The target is the exonuclease domain of a probable oligoribonuclease from Schizosaccharomyces pombe. Its binding site combines strands, helices and loops, with hydrophobic patches set among polar and charged side chains.

Target sequence: VWIDCEMTGLEVGKHVLMEVAAIITDGNLRPVEEKFDAVIKLDEKQLSEMNDWCIEQHGKSGLTERCRQSNLTVKDVENQLLAYIKKYIPKKREALIAGNSVHADVRFLSVEMPKIIEHLHYRIIDVSTIKELAKRWCPDIPAYDKKGDHRALSDILESIG

Starting minibinder, 63 residues: QSRNERLAELAREIVRSGLARTLAEAIARLRRRVTDEEDFRKGALFVLLYMMEDILDIVRGRR

Backbone model:
Amino acid sequence: VWIDCEMTGLEVGKHVLMEVAAIITDGNLRPVEEKFDAVIKLDEKQLSEMNDWCIEQHGKSGLTERCRQSNLTVKDVENQLLAYIKKYIPKKREALIAGNSVHADVRFLSVEMPKIIEHLHYRIIDVSTIKELAKRWCPDIPAYDKKGDHRALSDILESIG
Amino acid sequence: QSRNERLAELAREIVRSGLARTLAEAIARLRRRVTDEEDFRKGALFVLLYMMEDILDIVRGRR
């Protein structure tokens, strides 16, 4: 299960989940056609915990306003995400969580959506690990985030992690 | 252009072509283009990385 979370910040206990997106792939990286994406209702106190960078980024993307307008609690999103995962992978402890710097997402999911973590295997697949290996085994590559027409993606991932 | 840069570009070409729909198909296409075993291992690492990044783009960029 490939997961990407947006948070109000990086400190579990202070900051909270804003949005959870997911897609199922098999071991050959073939994605299913159905994608999961849900925005969690947040109050002004929760939104106020964002630093200036998060305020600008989530305001610019419109995520902050989507959180204000959402009708889904964190519990609602947990149940919907669990149903999405179970549709493709009904057995507990079978699917791995995958993403970029996904250990941070796991920390937030463990606190706010424990049913998801309980359903998944404890092992992770982290793209940042593969990237770090590539840097070390192939050192002559110019240091560009070559998704570099989408440099912001790499920079955002490194900022979050 | 360095050897590693050429391998990275080849891997990107294979992945972005859309002709390989799975990791196994992308690796098979790389095998046909690269005979040196060290180059093949490096190219396979780049193929894996770029395919994983495409999945991340789906999760993030095509919400």

At the start, the binder's third helix supplies most of the interface, running from target Cys138 and Ile141, past Ile130 and Val127, to Trp2 and Asp4. The beginning of its second helix meets the target loop at Asn28. All structures and effects on binding here are computed, and none has been tested by experiment. Each trial alters the best design so far, called the parent.

## Trial 1: Positions 4 and 5

Does Asn4Ile + Glu5Met make this a better binder?

Result: No, it is predicted to be about the same, and the parent stays. In the first helix, binder Ile4 keeps asparagine's contact with target Cys138 but loses Ile141. Binder Met5 packs against target Ala152 and Ile156, whereas glutamate only grazed the target. The pose also shifts, so the added hydrophobic surface seems to trade one set of contacts for another.

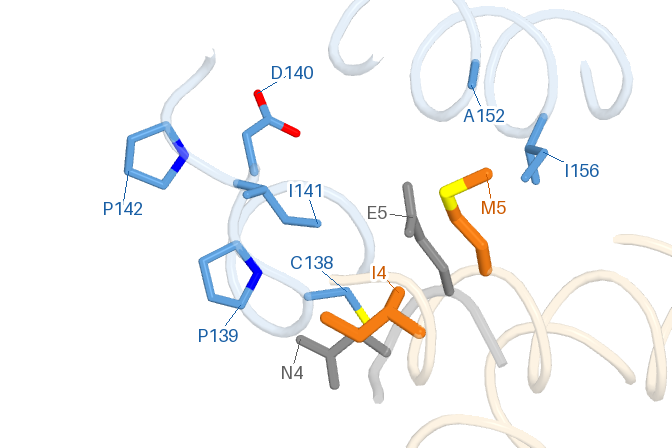
Asn4Ile + Glu5Met near target Cys138, Ile141, Ala152 and Ile156, with old side chains gray, new ones orange and target residues blue. Dashes in these pictures mark polar contacts in a single prediction; the discussion ignores those that don't recur across predictions.

## Trial 2: Positions 2, 9, 24 and 49

Does Ser2Thr + Glu9Ala + Ala24Ser + Leu49Lys gain or lose affinity?

Result: Neither; predicted affinity is conserved, and the changes are dropped. Binder Thr2 and Ser24 add hydrogen bonds to target Asp140 and Asn28, respectively, while position 9 has no steady contact either way. Binder Lys49 gives up most of leucine's packing against target Ile130 and Lys131, which may offset the new bonds.

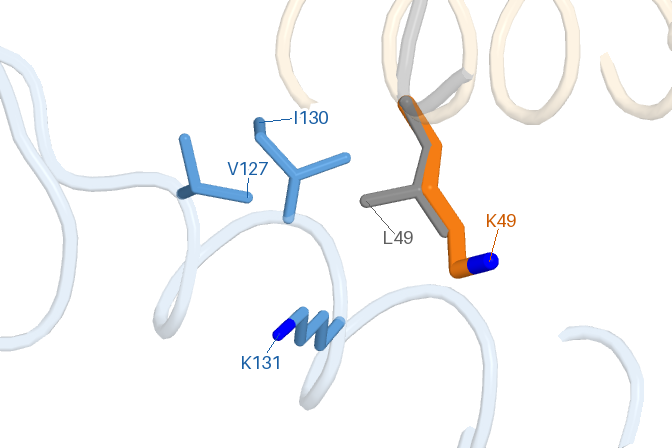
Leu49Lys beside target Val127, Ile130 and Lys131.

## Trial 3: Two aspartates

What happens to predicted affinity with Asn4Asp + Thr22Asp?

Result: It holds steady, so the parent remains. In the loop before the second helix, binder Asp22 keeps threonine's contact with target Asn28 and adds a salt bridge to Arg30. Binder Asp4 packs as asparagine did but brings a negative charge near target Asp140. Attraction and repulsion may cancel.

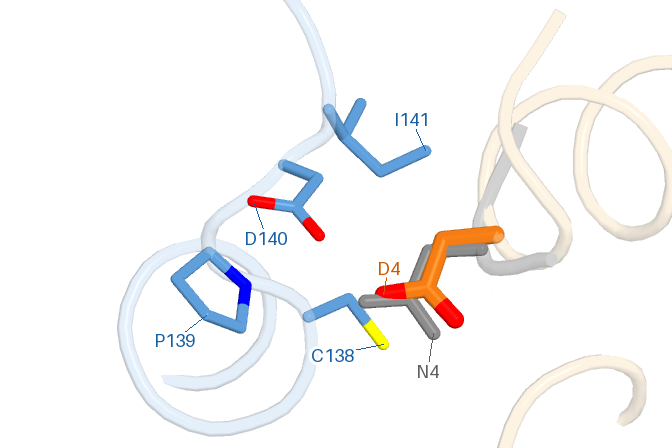
Asn4Asp beside target Cys138, Asp140 and Ile141.

## Trial 4: Positions 4, 12, 22 and 24

Is binding diminished by Asn4Asp + Arg12Met + Thr22Asp + Ala24Ser?

Result: No, modeled binding is about level, and the parent stays. Binder Met12 reaches target Tyr144, where arginine had no steady partner. Binder Asp22 and Ser24 add hydrogen bonds to target Asn28, and the aspartate pairs with target Arg30. Perhaps balancing this, binder Asp4 again sits near target Asp140, and binder Arg60 loses its salt bridge to the target's own Asp4.

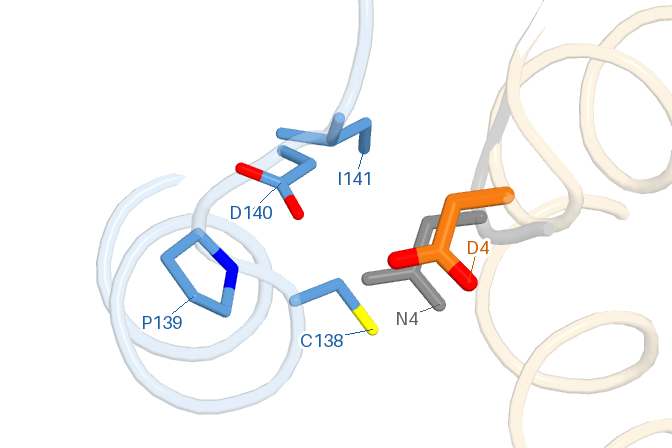
Asn4Asp with the target loop from Cys138 to Ile141.

## Trial 5: The second helix

Is Ala24Ser + Arg33Tyr positive, negative or null for affinity?

Result: Slightly positive, by prediction, and this becomes the parent. Binder Ser24 keeps alanine's backbone hydrogen bond to target Asn28 and adds one through its hydroxyl. Neither arginine nor tyrosine at binder position 33 makes steady contact here. The extra bond is a plausible cause, but serine also appeared in two neutral trials, and neither change is tested alone.

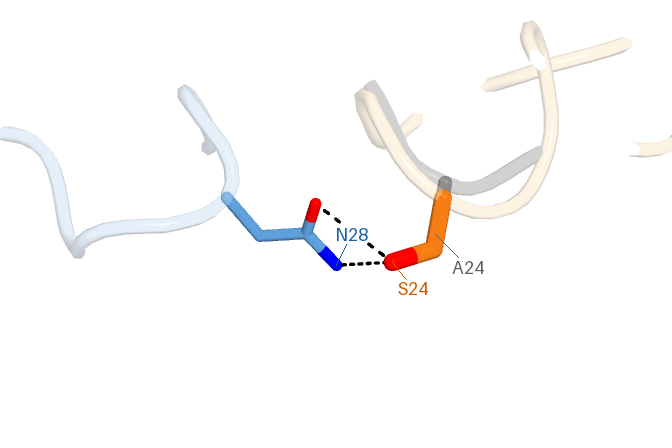
Ala24Ser beside target Asn28.

## Trial 6: Methionine at 56

Does Leu56Met improve the binder?

Result: Yes, predicted binding is stronger, and the change is carried forward. Late in the third helix, leucine lay against target Trp2, Gly99, Asn100 and Val127; methionine lies against Trp2, Asp4 and Gly99. Binder Leu48 also gains contact with target Ile130, and binder Val59 with target Trp2. A flexible, unbranched side chain may let the helix settle more closely against the target.

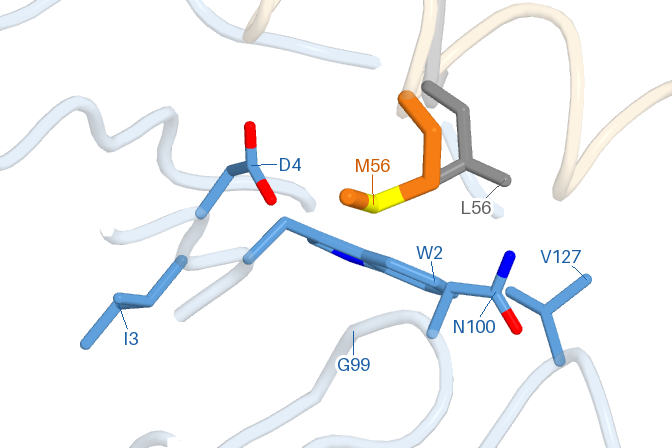
Leu56Met among target Trp2, Asp4, Gly99, Asn100 and Val127.

## Trial 7: Aspartate at 22

Does Thr22Asp alone gain or lose affinity?

Result: Neither, as computed, so it is not kept. Threonine already touches target Asn28 and Arg30 in this parent. Aspartate adds a hydrogen bond to that asparagine, but binder Leu23 loses a backbone bond to it, suggesting an even exchange.

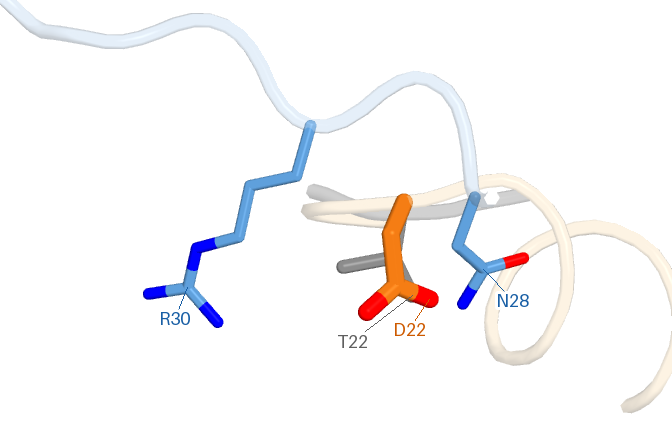
Thr22Asp beside target Asn28 and Arg30.

## Trial 8: Alanine at 9

How does predicted affinity respond to Glu9Ala?

Result: It hardly moves, and the parent stands. Binder Glu9, in the first helix, now forms a salt bridge with target Arg151; alanine gives this up and rests against target Ile156. The charge pair may be worth little, or the new packing may compensate.

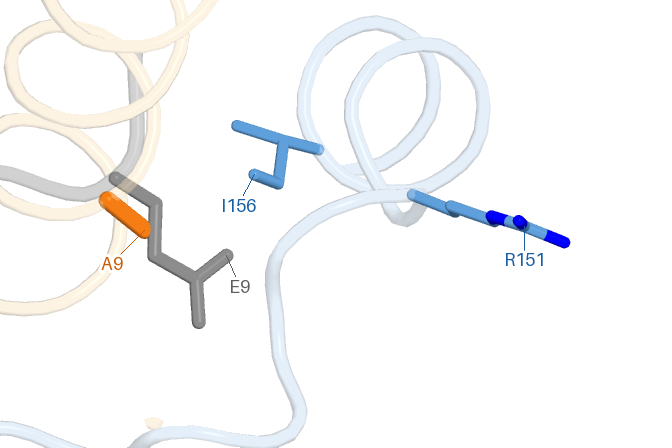
Glu9Ala near target Arg151 and Ile156.

## Trial 9: Two arginines

Does Arg16Asn + Arg60Asn diminish binding?

Result: Yes, predicted binding is weaker, and the parent is retained. Binder Arg60 packed against target Asp4 and formed a salt bridge with it, but the shorter, neutral asparagine scarcely reaches. Binder Asn16 gains a hydrogen bond to the backbone of target Lys146, where arginine only brushed Gly148. The lost charge pair is the likelier cause, though the changes are not separated.

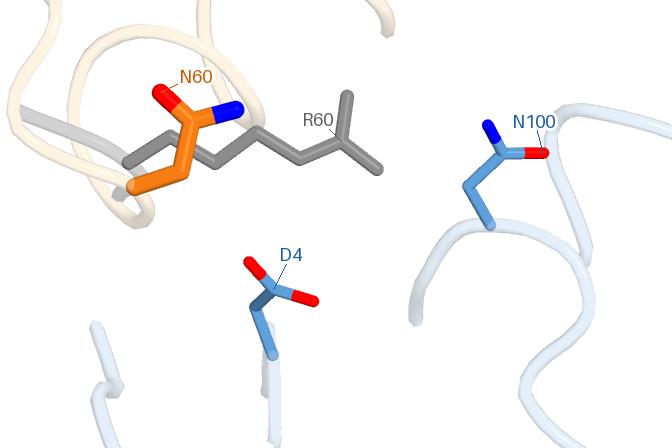
Arg60Asn near target Asp4 and Asn100.

## Trial 10: Positions 2, 16, 22 and 46

How would you rate Ser2Thr + Arg16Tyr + Thr22Asp + Phe46Leu: positive, negative or null?

Result: Strongly positive in the prediction, and all four enter the parent. Binder Tyr16 packs against target Lys146, replacing arginine's glancing contact with Gly148. Binder Asp22 adds a hydrogen bond to target Asn28 and a salt bridge to Arg30, while binder Thr2 has no steady partner.

In the third helix, binder Leu46 touches target Cys138 and Ile141 as phenylalanine did, perhaps fitting more easily. Thr22Asp was neutral alone, so it probably does not act by itself, but this trial cannot divide the credit.

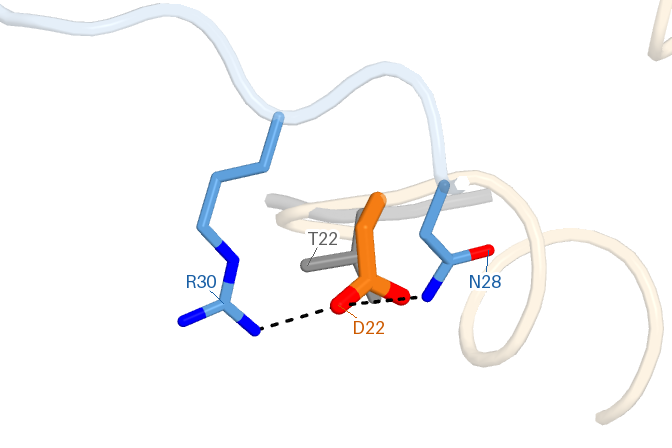
Thr22Asp with target Asn28 and Arg30.

## Trial 11: Two glutamates

Does Glu5Gln + Glu9Ala make a better binder?

Result: No, the expected binding is little different, and the parent stays. Binder Gln5 keeps glutamate's contact with target Pro142 and adds a hydrogen bond to the backbone of Asp140. Binder Ala9 loses the salt bridge to target Arg151 and most contact with Ile156. Once again, that bridge appears dispensable.

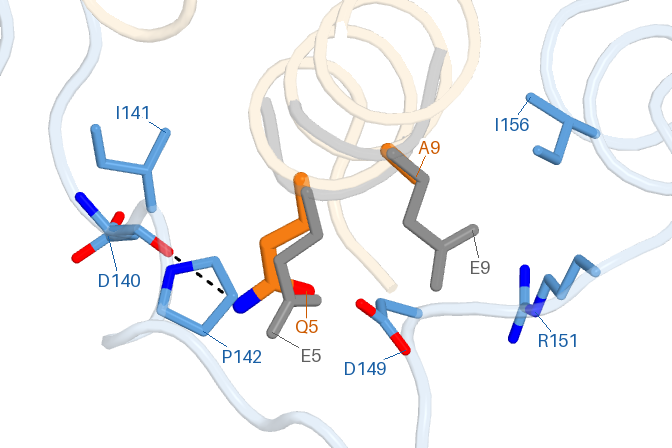
Glu5Gln + Glu9Ala near target Asp140, Pro142, Arg151 and Ile156.

## Trial 12: Positions 5, 24, 55 and 56

Is affinity gained or lost with Glu5Gln + Ser24Asn + Ile55Val + Met56His?

Result: Predicted affinity is lost, and the variant is set aside. Binder Gln5 again bonds to the target backbone, but binder Asn24 lacks serine's side-chain hydrogen bond to target Asn28. The smaller binder Val55 no longer reaches target Leu29. Binder His56 exchanges methionine's contact with target Asp4 for Trp2 and Asn100, putting a rigid, polar ring where a flexible chain lay. Any of these last three could contribute.

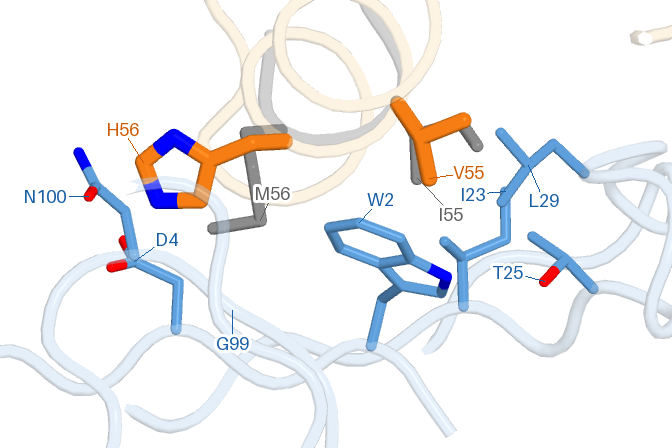
Ile55Val + Met56His among target Trp2, Asp4, Thr25, Leu29, Gly99 and Asn100.

## Trial 13: Neighboring leucines

Which way does predicted affinity move with Leu48Ala + Leu49Tyr?

Result: It falls, so both leucines stay. Binder Ala48 loses leucine's packing against target Ile130 and only grazes Leu29. Binder Tyr49 keeps the contacts with target Ile130 and Lys131 and adds Val127. Lost hydrophobic contact at one position, excess bulk at the other, or both may be responsible.

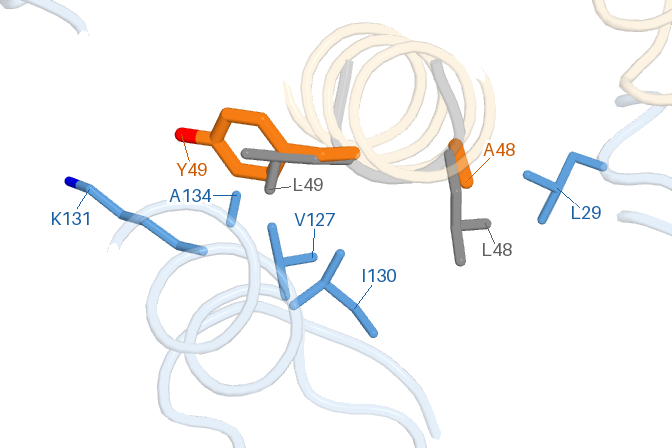
Leu48Ala + Leu49Tyr near target Leu29, Val127, Ile130 and Lys131.

## Trial 14: Positions 5, 42, 49 and 55

Is binding diminished in the Glu5Gln + Lys42Arg + Leu49Tyr + Ile55Arg variant?

Result: Yes, modeled binding weakens, and none of the changes is kept. Binder Gln5 trades contact with target Pro142 for a bond to the Asp140 backbone, and binder Arg42 touches target Cys138 as lysine did. Binder Tyr49 adds a hydrogen bond to target Lys146, and binder Arg55 adds one to the backbone of target Leu29.

However, that arginine brings charge to the largely hydrophobic patch at target Trp2 that isoleucine occupied, which may cost more than the bonds repay. Tyrosine at 49 is also suspect, having appeared in the previous trial.

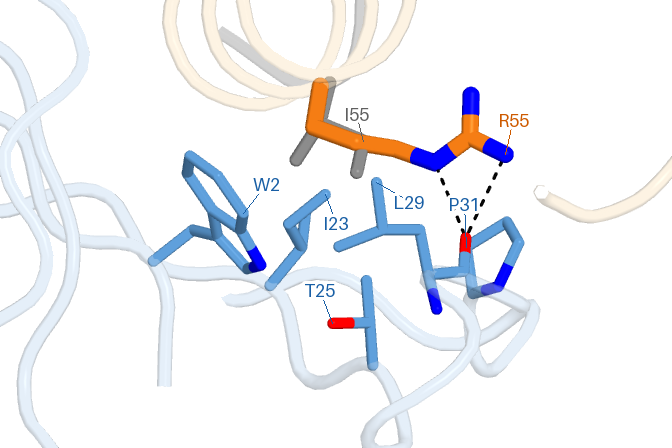
Ile55Arg among target Trp2, Ile23, Thr25, Leu29 and Pro31.

## Trial 15: Phenylalanine at 46

Is Leu46Phe positive, negative or null for affinity?

Result: Negative, by prediction, so leucine stays. This reverses one change from trial 10, suggesting that leucine supplied at least part of that gain. Phenylalanine keeps the contacts with target Cys138 and Ile141 and even adds Ala134, so contacts alone do not explain the loss. Its broad, flat ring may suit the space less well.

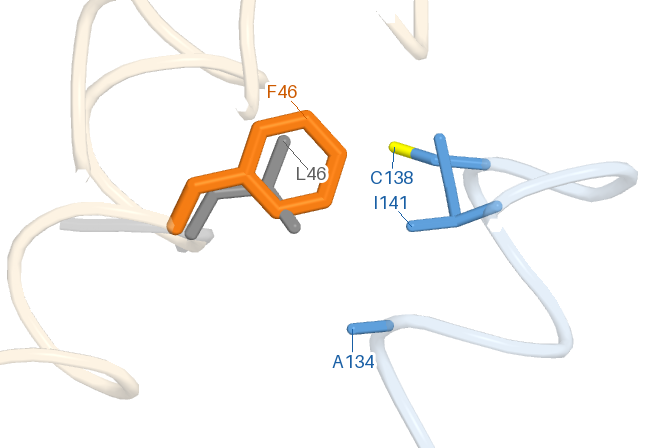
Leu46Phe beside target Ala134, Cys138 and Ile141.

## Trial 16: Lysine at 52

Does Met52Lys make this a better binder?

Result: No, it is predicted to be a far worse one, and the parent stands. Midway along the third helix, binder Met52 lies against target Trp2, Val127 and Ile130. Lysine meets target Trp2, Leu29, Ile125 and Val127, none of which can balance its charge. Drawing a charged group out of water into such surroundings is probably the cost.

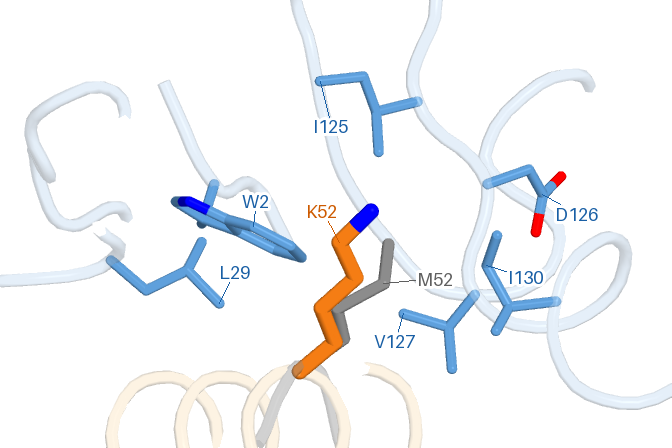
Met52Lys among target Trp2, Leu29, Ile125, Val127 and Ile130.

## Trial 17: Tyrosine at 52

Does Met52Tyr gain or lose affinity?

Result: It loses a great deal of predicted affinity, and methionine stays. The variant cannot be placed reliably on the target, so there are no new contacts to interpret. One possibility is that a bulky ring with a polar tip cannot fit where methionine met target Trp2, Val127 and Ile130.

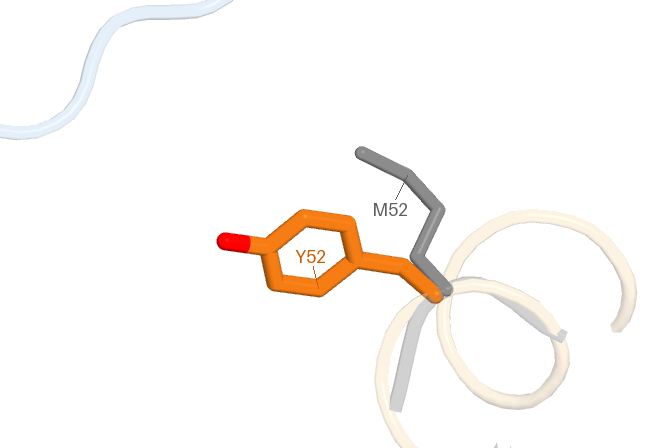
Met52Tyr with the parent laid onto the new pose, and no target residue near enough to draw.

## Trial 18: Tyrosine at 46

What does Leu46Tyr do to predicted affinity?

Result: It falls sharply, and the parent is kept. Tyrosine touches target Cys138 and Ile141 just as leucine did. Nearby, binder Asn4 loses its hydrogen bond to the backbone of target Pro139, and binder Ala8 loses contact with target Ile141. Together with the phenylalanine result, this suggests that a ring fits poorly here and a hydroxyl adds to the penalty.

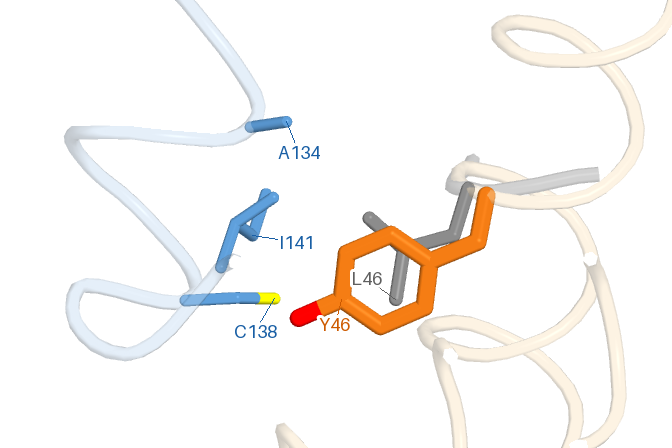
Leu46Tyr beside target Ala134, Cys138 and Ile141.

## What does this target want?

The best design by prediction comes from trial 10 and is expected to bind far better than the start. It carries Ser2Thr + Arg16Tyr + Thr22Asp + Ala24Ser + Arg33Tyr + Phe46Leu + Leu56Met. Its interface is modeled with confidence, and binder Tyr33 now rests against target Leu153 and Leu157.

Final sequence: QTRNERLAELAREIVYSGLARDLSEAIARLRRYVTDEEDFRKGALLVLLYMMEDIMDIVRGRR

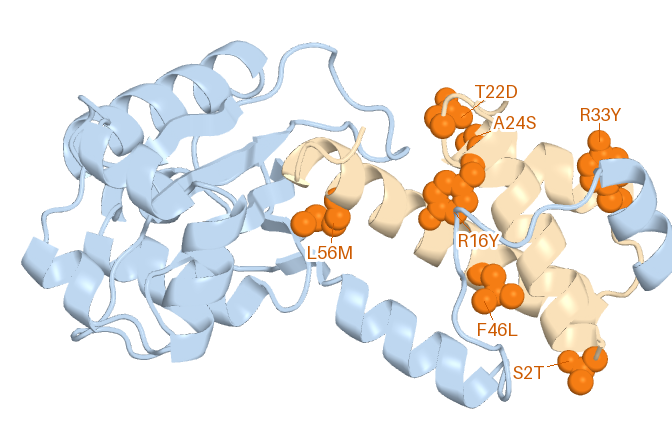
The final complex, with the target pale blue, the binder pale orange and side chains that differ from the start as orange spheres.

The predictions favor an interface carried by nonaromatic, hydrophobic side chains on the binder's third helix. Single changes give the clearest evidence: leucine at 46 against target Cys138 and Ile141, methionine at 52 against target Trp2, Val127 and Ile130, and methionine at 56 beside target Asp4 and Gly99. Combined changes suggest, less firmly, keeping binder Leu48 and Ile55, along with the positive Arg60 opposite target Asp4.

At the edges, the favored design places binder Asp22 and Ser24, both small and polar, against the target's Asn28 loop, though neither is shown to help alone. Binder positions 4, 5 and 9 appear tolerant. The predictions argue against aromatic rings at 46 and lysine or tyrosine at 52, and more tentatively against tyrosine at 49 and arginine at 55. On this target, they favor well-fitted hydrophobic side chains over simply adding hydrogen bonds.